The binder, a 118-residue nanobody, covered a surface formed by helical segments and neighboring loops of its target, a type II toxin-antitoxin system HicA family toxin from Cyanophyceae. All structures and outcomes described here were computed, and remain plausible but unverified predictions.

Target sequence: MPKKIRELKQMLRKAGFIQKPGKGSHTNWTHFLYSGRVTVSGKDKTDAKPYQEKEVIKAIQEVSRKQENEEN

Starting binder sequence: QVQLVESGGGMVQPGGSLRLSCAASGFTFSSYSMSWVRRAPGKGPEWVSTINAVDGAINYADSVKGRFTISRDNAKNTLYLQMNSLKPEDTALYYCAANSHYSDEFHWGQGTQVTVSS

Predicted structure:
């Protein structure tokens, strides 16, 4: 069962990502341990596409690894 | 000139409480998302909690949920962290961080030390 866009956004918030505005239905998400940004397109109640869920999960995993391993 | 100054750290026994403050100046405080981040000895920085500028949404790391409470007072340009039921694992240097809603601008304070030890 696909997640809703709202659910992807909540996953990002719970991992410490901060929402910033984007164009149209896009939102941009940043984290101090993440070197890029995650762009989430689509309205909150619509279904996320598999690639969107995969990108969100990968970003959260990268942040989690850096919290365990980063010195200074 | 942007400035973030944390205070309220100290030494407490396990189970104790502390309240951290972060005084902000040099930017429009209400337009920034504010976070607490901590660095324990020998570890990388760990996100603790964020209060979002736009919708006021509050989120916590699982390790502190139910024990810590983040809040902000936009009239005083101050961010707070109420820490209850402290554990030795909470020992760290605690930083206040500010992230602009509209840009990539990002600022850190110098940190305040929290030590939880019997």
């Amino acid at each position: 069962m696909p997640k809703k866009i709202r659910e992807l956004k909540q996953m990002l918030r719970k991992a410490g990502f901060i929402q910033k505005p984007g164009k149209g239905s896009h939102t941009n998400w940043t984290h101090f341990l993440y070197s890029g940004r995650v762009t989430v397109s689509g309205k909150d109640k619509t279904d996320a596409k598999p690639y969107q869920e995969k990108e969100v999960i990968k970003a959260i995993q990268e942040v989690s690894r850096k919290q365990e391993n980063e010195e200074n | 000139q942007v400035q973030l100054v944390e205070s309220g750290g100290g030494m407490v026994q396990p189970g104790g409480s502390l309240r951290l403050s972060c005084a902000a100046s040099g930017f429009t405080f209400s337009s920034y998302s504010m976070s607490w981040v901590r660095r324990a000895p020998g570890k990388g920085p760990e996100w603790v909690s964020t209060i979002n500028a736009v919708d006021g949404a509050i989120n916590y790391a699982d390790s502190v949920k139910g024990r810590f409470t983040i809040s902000r007072d936009n009239a005083k340009n101050t961010l707070y962290l109420q820490m209850n039921s402290l554990k030795p694992e909470d020992t760290a240097l605690y930083y206040c961080a500010a992230n602009s809603h509209y840009s990539d601008e990002f600022h850190w304070g110098q940190g305040t030390q929290v030590t939880v030890s019997s």

Residues were numbered sequentially along each chain, without an antibody numbering scheme. Initially, the binder's framework residues Val37, Pro45, Trp47 and Trp108 gathered around target Phe32, while its complementarity-determining regions (CDRs) also reached target Arg13, Ile18, Lys20 and Pro21. Every substitution was made in the parent, meaning the best binder design up to that point.

## Trial 1: H101A

H101A appeared to have no effect on predicted binding. In CDR3, His101 had rested against target Pro21, whereas alanine only grazed target Lys20 and Pro21. The imidazole ring therefore seemed dispensable, and the parent was kept.

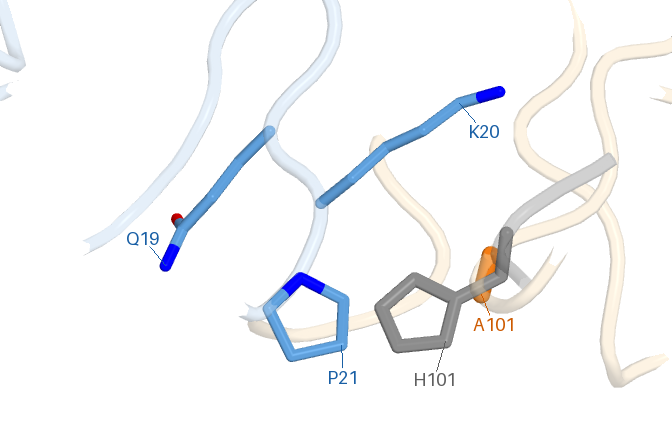
H101A beside target Gln19, Lys20 and Pro21, with the old side chain gray, the new one orange and target residues blue. These views use one predicted model apiece and draw its polar contacts as dashes; only those that persist from model to model count as bonds in the text.

## Trial 2: N99D

Our model estimated that N99D did not change binding. This CDR3 position stayed against target Ile18, and its hydrogen bond to target Lys20 became a salt bridge. The cost of desolvating a carboxylate may have offset the added attraction. The binder retained Asn99.

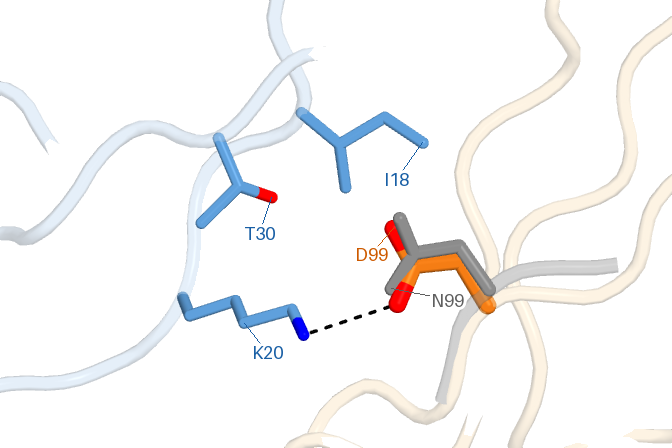
N99D with target Ile18, Lys20 and Thr30.

## Trial 3: A57Y

The A57Y variant was predicted to bind less avidly than the parent and was dropped. Ala57 in CDR2 had made no stable contact, while tyrosine reached target Arg13. Hydrogen bonds also formed elsewhere, to target Thr30 and the Arg13 backbone, so the contacts did not explain the decline.

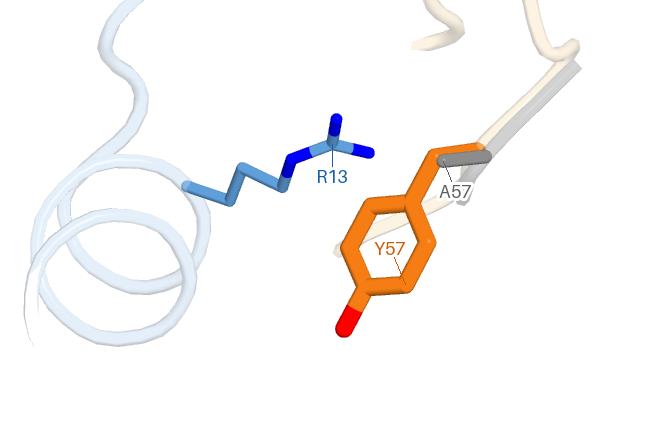
A57Y with target Arg13.

## Trial 4: D55G

We judged D55G a major setback for predicted binding and rejected it. Asp55 in CDR2 had only brushed target Arg13, yet the glycine variant could not be placed reliably on the target. Lost electrostatic attraction or a more flexible loop could have been responsible.

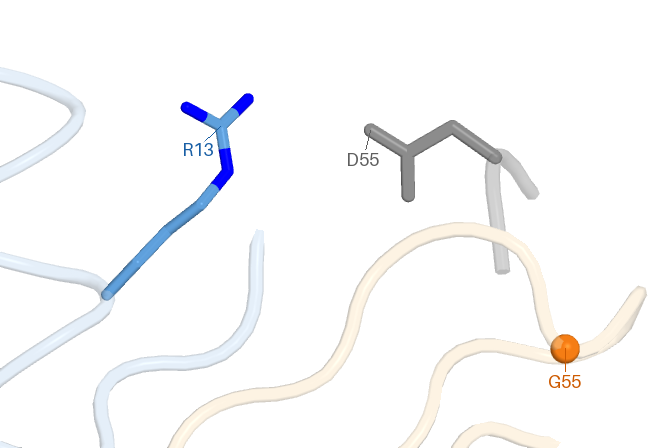
D55G near target Arg13, with the variant superimposed on the parent's pose.

## Trial 5: S33D

In modelled binding, the S33D variant was severely impaired. Ser33 in CDR1 had lain against target Ile18, and with aspartate no dependable binding arrangement emerged. A charge was probably poorly tolerated beside that hydrophobic side chain, and serine stayed.

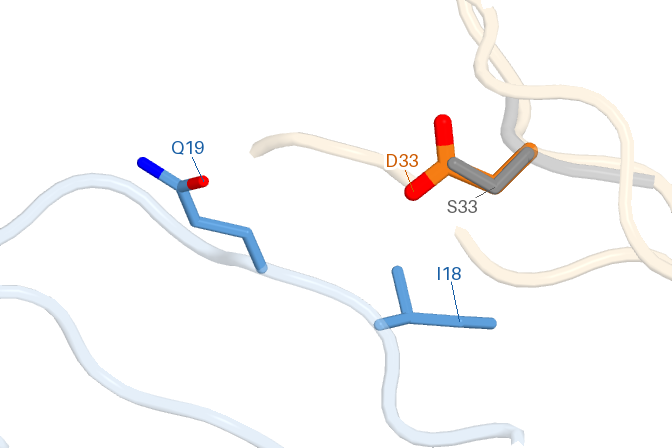
S33D with target Ile18 and Gln19.

## Trial 6: N99H

N99H appeared to leave predicted binding unaltered and was not adopted. Histidine still met target Ile18 but lacked asparagine's hydrogen bond to target Lys20. New contacts, of binder Val54 with target Gln19 and binder Phe106 with target His31, may have compensated.

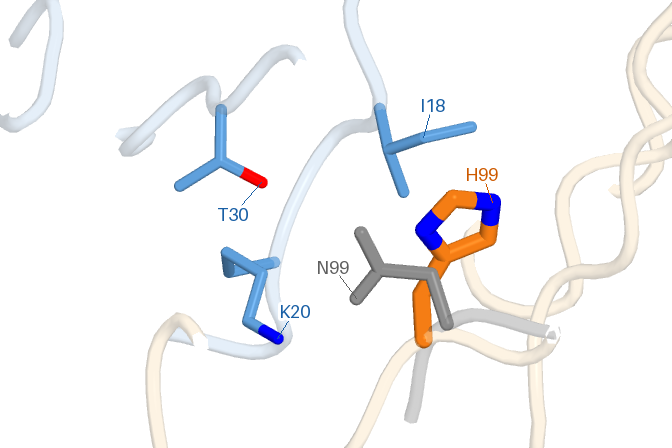
N99H with target Ile18, Lys20 and Thr30.

## Trial 7: F106Y

Our model estimated that F106Y boosted binding, and the variant became the parent. Phe106 in CDR3 had contacted target Phe32; tyrosine also reached target Ile18 and His31, suggesting that the hydroxylated ring filled this site better. In CDR2, Asn52 gained a hydrogen bond to the target Gln19 backbone and Val54 met target Lys20 and Pro21, although binder Asn99 left target Ile18.

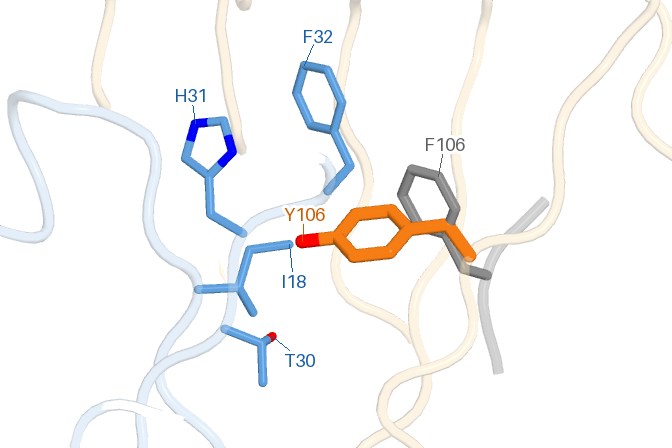
F106Y with target Ile18, Thr30, His31 and Phe32.

## Trial 8: D104Y and Y106R

The D104Y/Y106R variant was expected to bind far less avidly than the parent and was discarded. In CDR3, Asp104 had touched target Thr30, and tyrosine added contact with target Lys20 and a hydrogen bond to target Arg37. Binder Arg106 hydrogen-bonded to the target His31 backbone and still met Phe32, but lost Ile18. Binder Val37, Pro45 and Trp47 all separated from target Phe32. That disruption probably outweighed the gains, although neither substitution was tested alone.

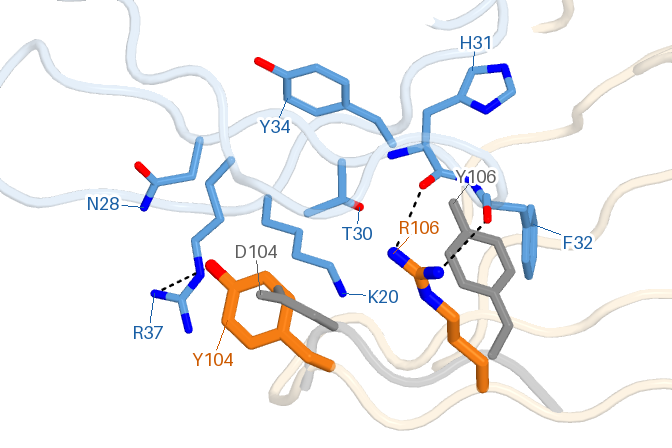
D104Y and Y106R with target residues including Lys20, Thr30, His31, Phe32 and Arg37.

## Trial 9: H101M

We judged H101M neutral for predicted binding, and the parent stood. Methionine lay against target Pro21 as histidine had, and binder Asn99 regained target Ile18. The flexible thioether seemed an equivalent partner for the proline ring.

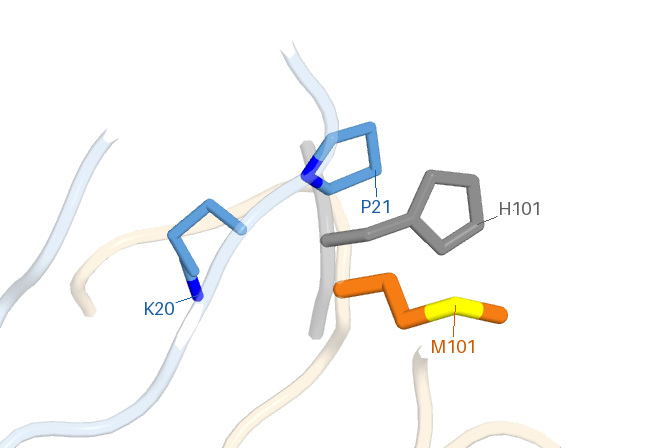
H101M with target Lys20 and Pro21.

## Trial 10: N52W

In modelled binding, the N52W variant was impaired, and it was set aside. Tryptophan traded the hydrogen bond to the target Gln19 backbone for packing against target Arg13 and Ile18. Its bulk may have displaced CDR2, since binder Thr50 lost target Ile18 and binder Val54 lost target Lys20 and Pro21.

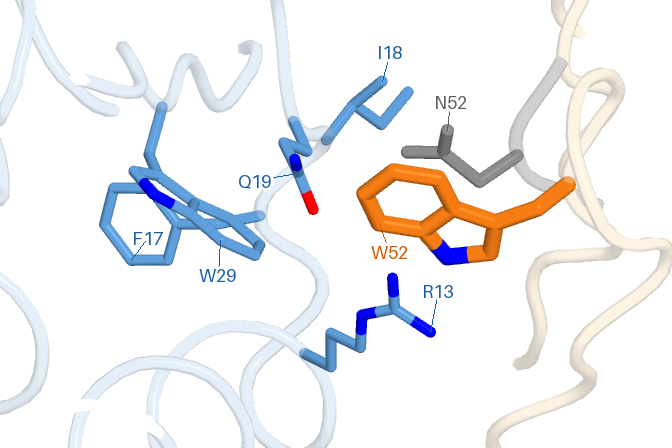
N52W with target residues including Arg13, Ile18 and Gln19.

## Trial 11: N52S

N52S appeared to make no difference to predicted binding. Serine formed no persistent target contact, implying that asparagine's hydrogen bond to the target Gln19 backbone contributed little. Unlike tryptophan, it left neighboring contacts intact. The parent was retained.

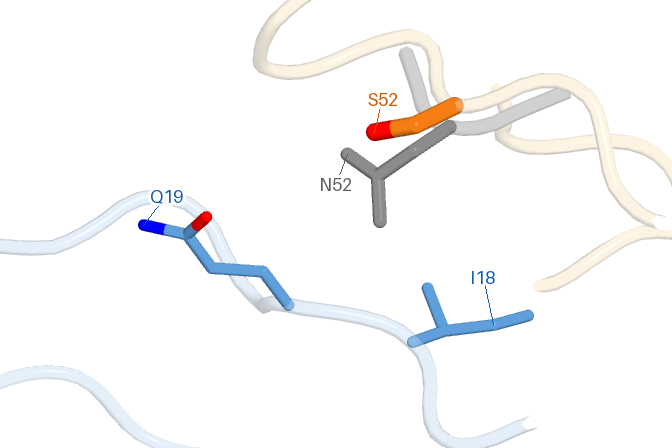
N52S with target Ile18 and Gln19.

## Trial 12: H101M and D104T

Our model estimated that H101M and D104T together strengthened binding, and both were carried forward. Binder Met101 preserved the contact with target Pro21, while binder Thr104 lost aspartate's contact with target Thr30 and found no stable replacement. Because H101M alone had been neutral, the gain presumably arose from D104T or from the combination. The contacts did not account for it.

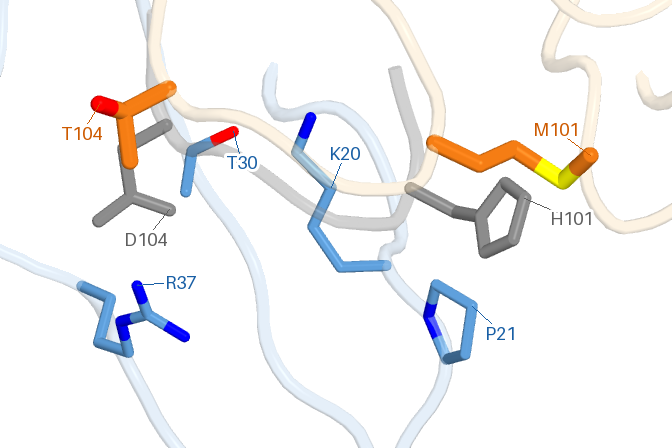
H101M and D104T with target Lys20, Pro21, Thr30 and Arg37.

## Trial 13: Y106K

The Y106K variant was predicted to bind much less avidly than the parent and was rejected. Binder Tyr106 had nestled against target Ile18, His31 and Phe32, hydrogen-bonding to the Phe32 backbone. Lysine bonded to the His31 backbone instead and still touched Phe32, but lost Ile18. Around target Phe32, binder Ser35 and Ala97 gained contact while Val37 and Pro45 lost it. As with arginine, a flexible cation seemed a poor replacement for the ring.

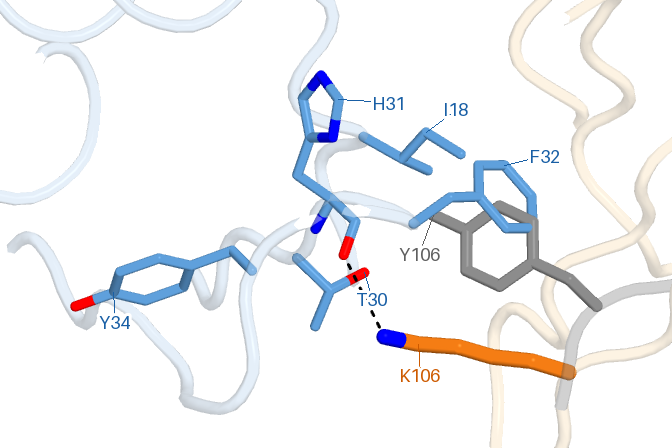
Y106K with target residues including Ile18, His31 and Phe32.

## Trial 14: N52G

We rated N52G neutral for predicted binding and kept the parent. Glycine gave up the hydrogen bond to the target Gln19 backbone, again suggesting that it was dispensable. Binder Val54 and Met101 lost target Lys20 and Pro21, respectively, while binder Asn99 recovered target Ile18.

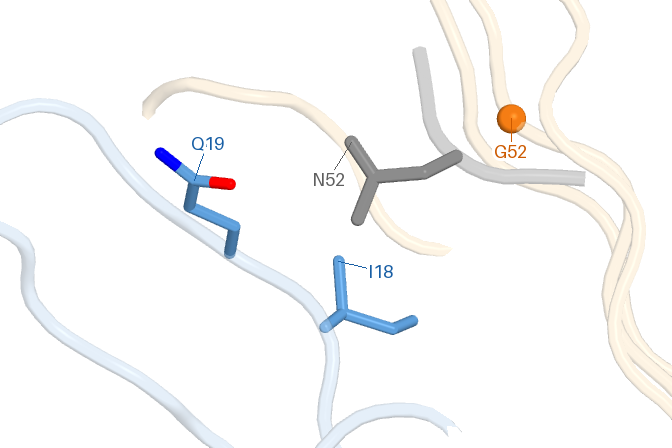
N52G with target Ile18 and Gln19.

## Trial 15: S100T

Modelled binding was impaired in the S100T variant, which was not kept. Both serine and threonine at this CDR3 position hydrogen-bonded to target Lys20 through their backbone, so the contacts offered no explanation. Threonine's branched side chain may have suited the loop conformation less well.

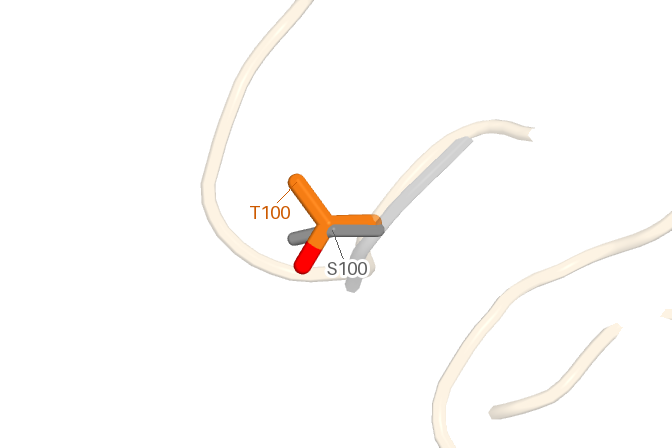
S100T, with no target residue near enough to be drawn.

## Trial 16: D55S and N59F

D55S with N59F appeared to weaken predicted binding greatly, and both CDR2 substitutions were dropped. Binder Ser55 lost aspartate's glancing contacts with target Arg13 and Gln19, while binder Phe59 leaned on Arg13 as asparagine had. Binder Val54 also left target Lys20. The result echoed D55G, but the two substitutions' effects could not be separated.

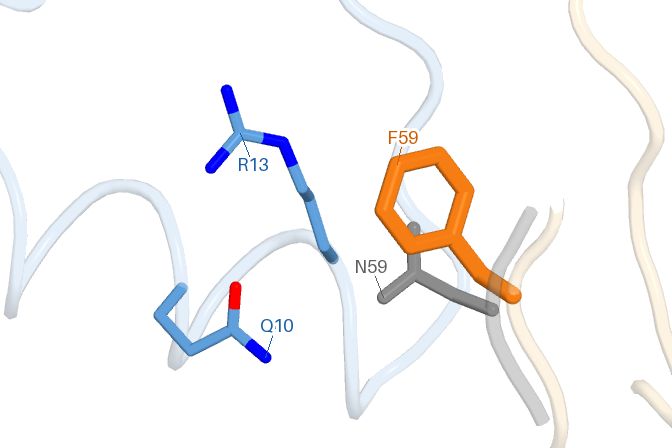
N59F with target Gln10 and Arg13.

## Trial 17: M101D

Our model estimated that M101D diminished binding, so methionine stayed. Aspartate maintained the contact with target Pro21. Since histidine, alanine and methionine had performed alike, the likely liability was a negative charge against the nonpolar proline ring.

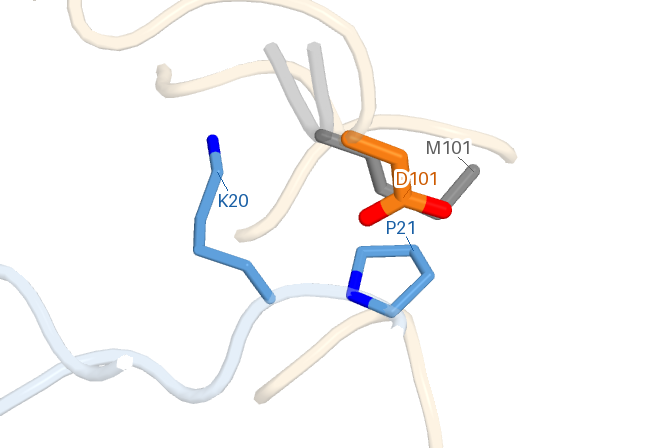
M101D with target Lys20 and Pro21.

## Trial 18: N99I

The N99I variant was expected to bind less avidly than the parent and was discarded. Isoleucine lost the hydrogen bond to target Lys20 and only skimmed target Ile18, Lys20 and Thr30. Histidine had lost that bond without penalty, so isoleucine's branched shape or lack of polarity was the more plausible cause.

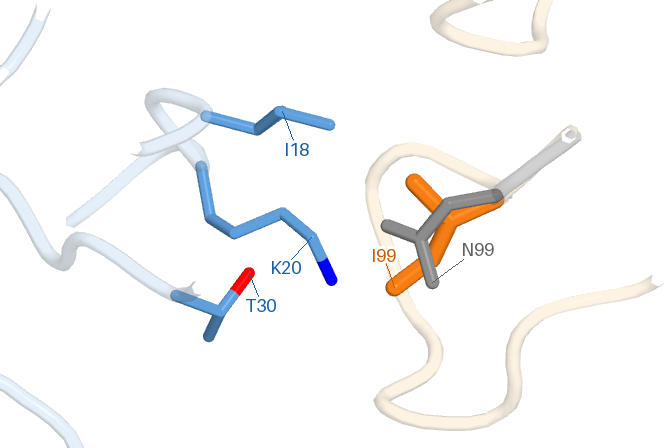
N99I with target Ile18, Lys20 and Thr30.

## Trial 19: S100P

We judged S100P a gain for predicted binding and adopted it. Proline preserved serine's backbone hydrogen bond to target Lys20, and the backbone of binder Met101 now joined in. Binder Asn99 and Thr104 settled against target Ile18 and Thr30, respectively. Proline's restricted geometry may have held CDR3 in a shape that presented its carbonyls to the lysine.

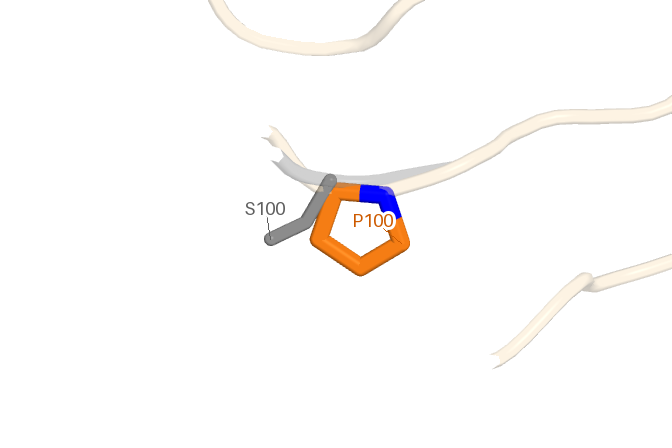
S100P, with no target residue near enough to be drawn.

## Final design and target preferences

The best design carried S100P, H101M, D104T and F106Y. It had a confidently modelled interface and was predicted to bind far better than the starting nanobody.

Final binder sequence: QVQLVESGGGMVQPGGSLRLSCAASGFTFSSYSMSWVRRAPGKGPEWVSTINAVDGAINYADSVKGRFTISRDNAKNTLYLQMNSLKPEDTALYYCAANPMYSTEYHWGQGTQVTVSS

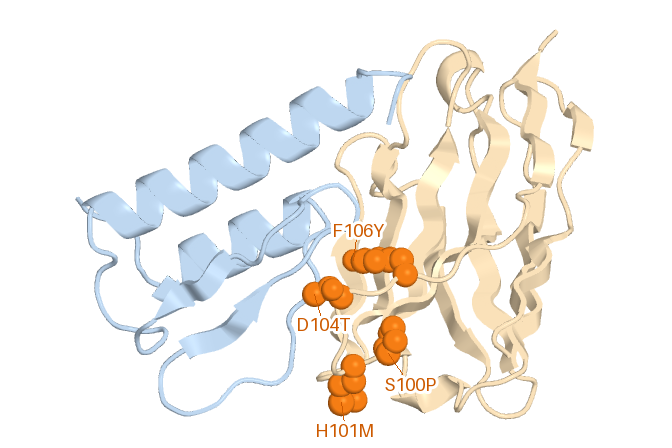
The final complex, with the target pale blue, the binder pale orange and the substituted side chains as orange spheres.

The predictions favored a hydrophobic enclosure for target Phe32, built from binder Val37, Pro45, Trp47, Trp108 and an aromatic residue at position 106, preferably tyrosine. They also favored a CDR3 whose backbone engaged target Lys20, with proline at position 100. Binder position 99 accepted the polar residues tried, position 101 accepted histidine, alanine or methionine beside target Pro21, and threonine at 104 helped when paired with Met101. Position 52 tolerated asparagine or the smaller serine and glycine.

The binder's Ser33, Asp55 and Ala57 were best left alone, judging by the few alternatives tried. The predictions also argued against a cation at 106, aspartate at 101, isoleucine at 99, threonine at 100 and large aromatics at 52 or 57, even where these added contacts.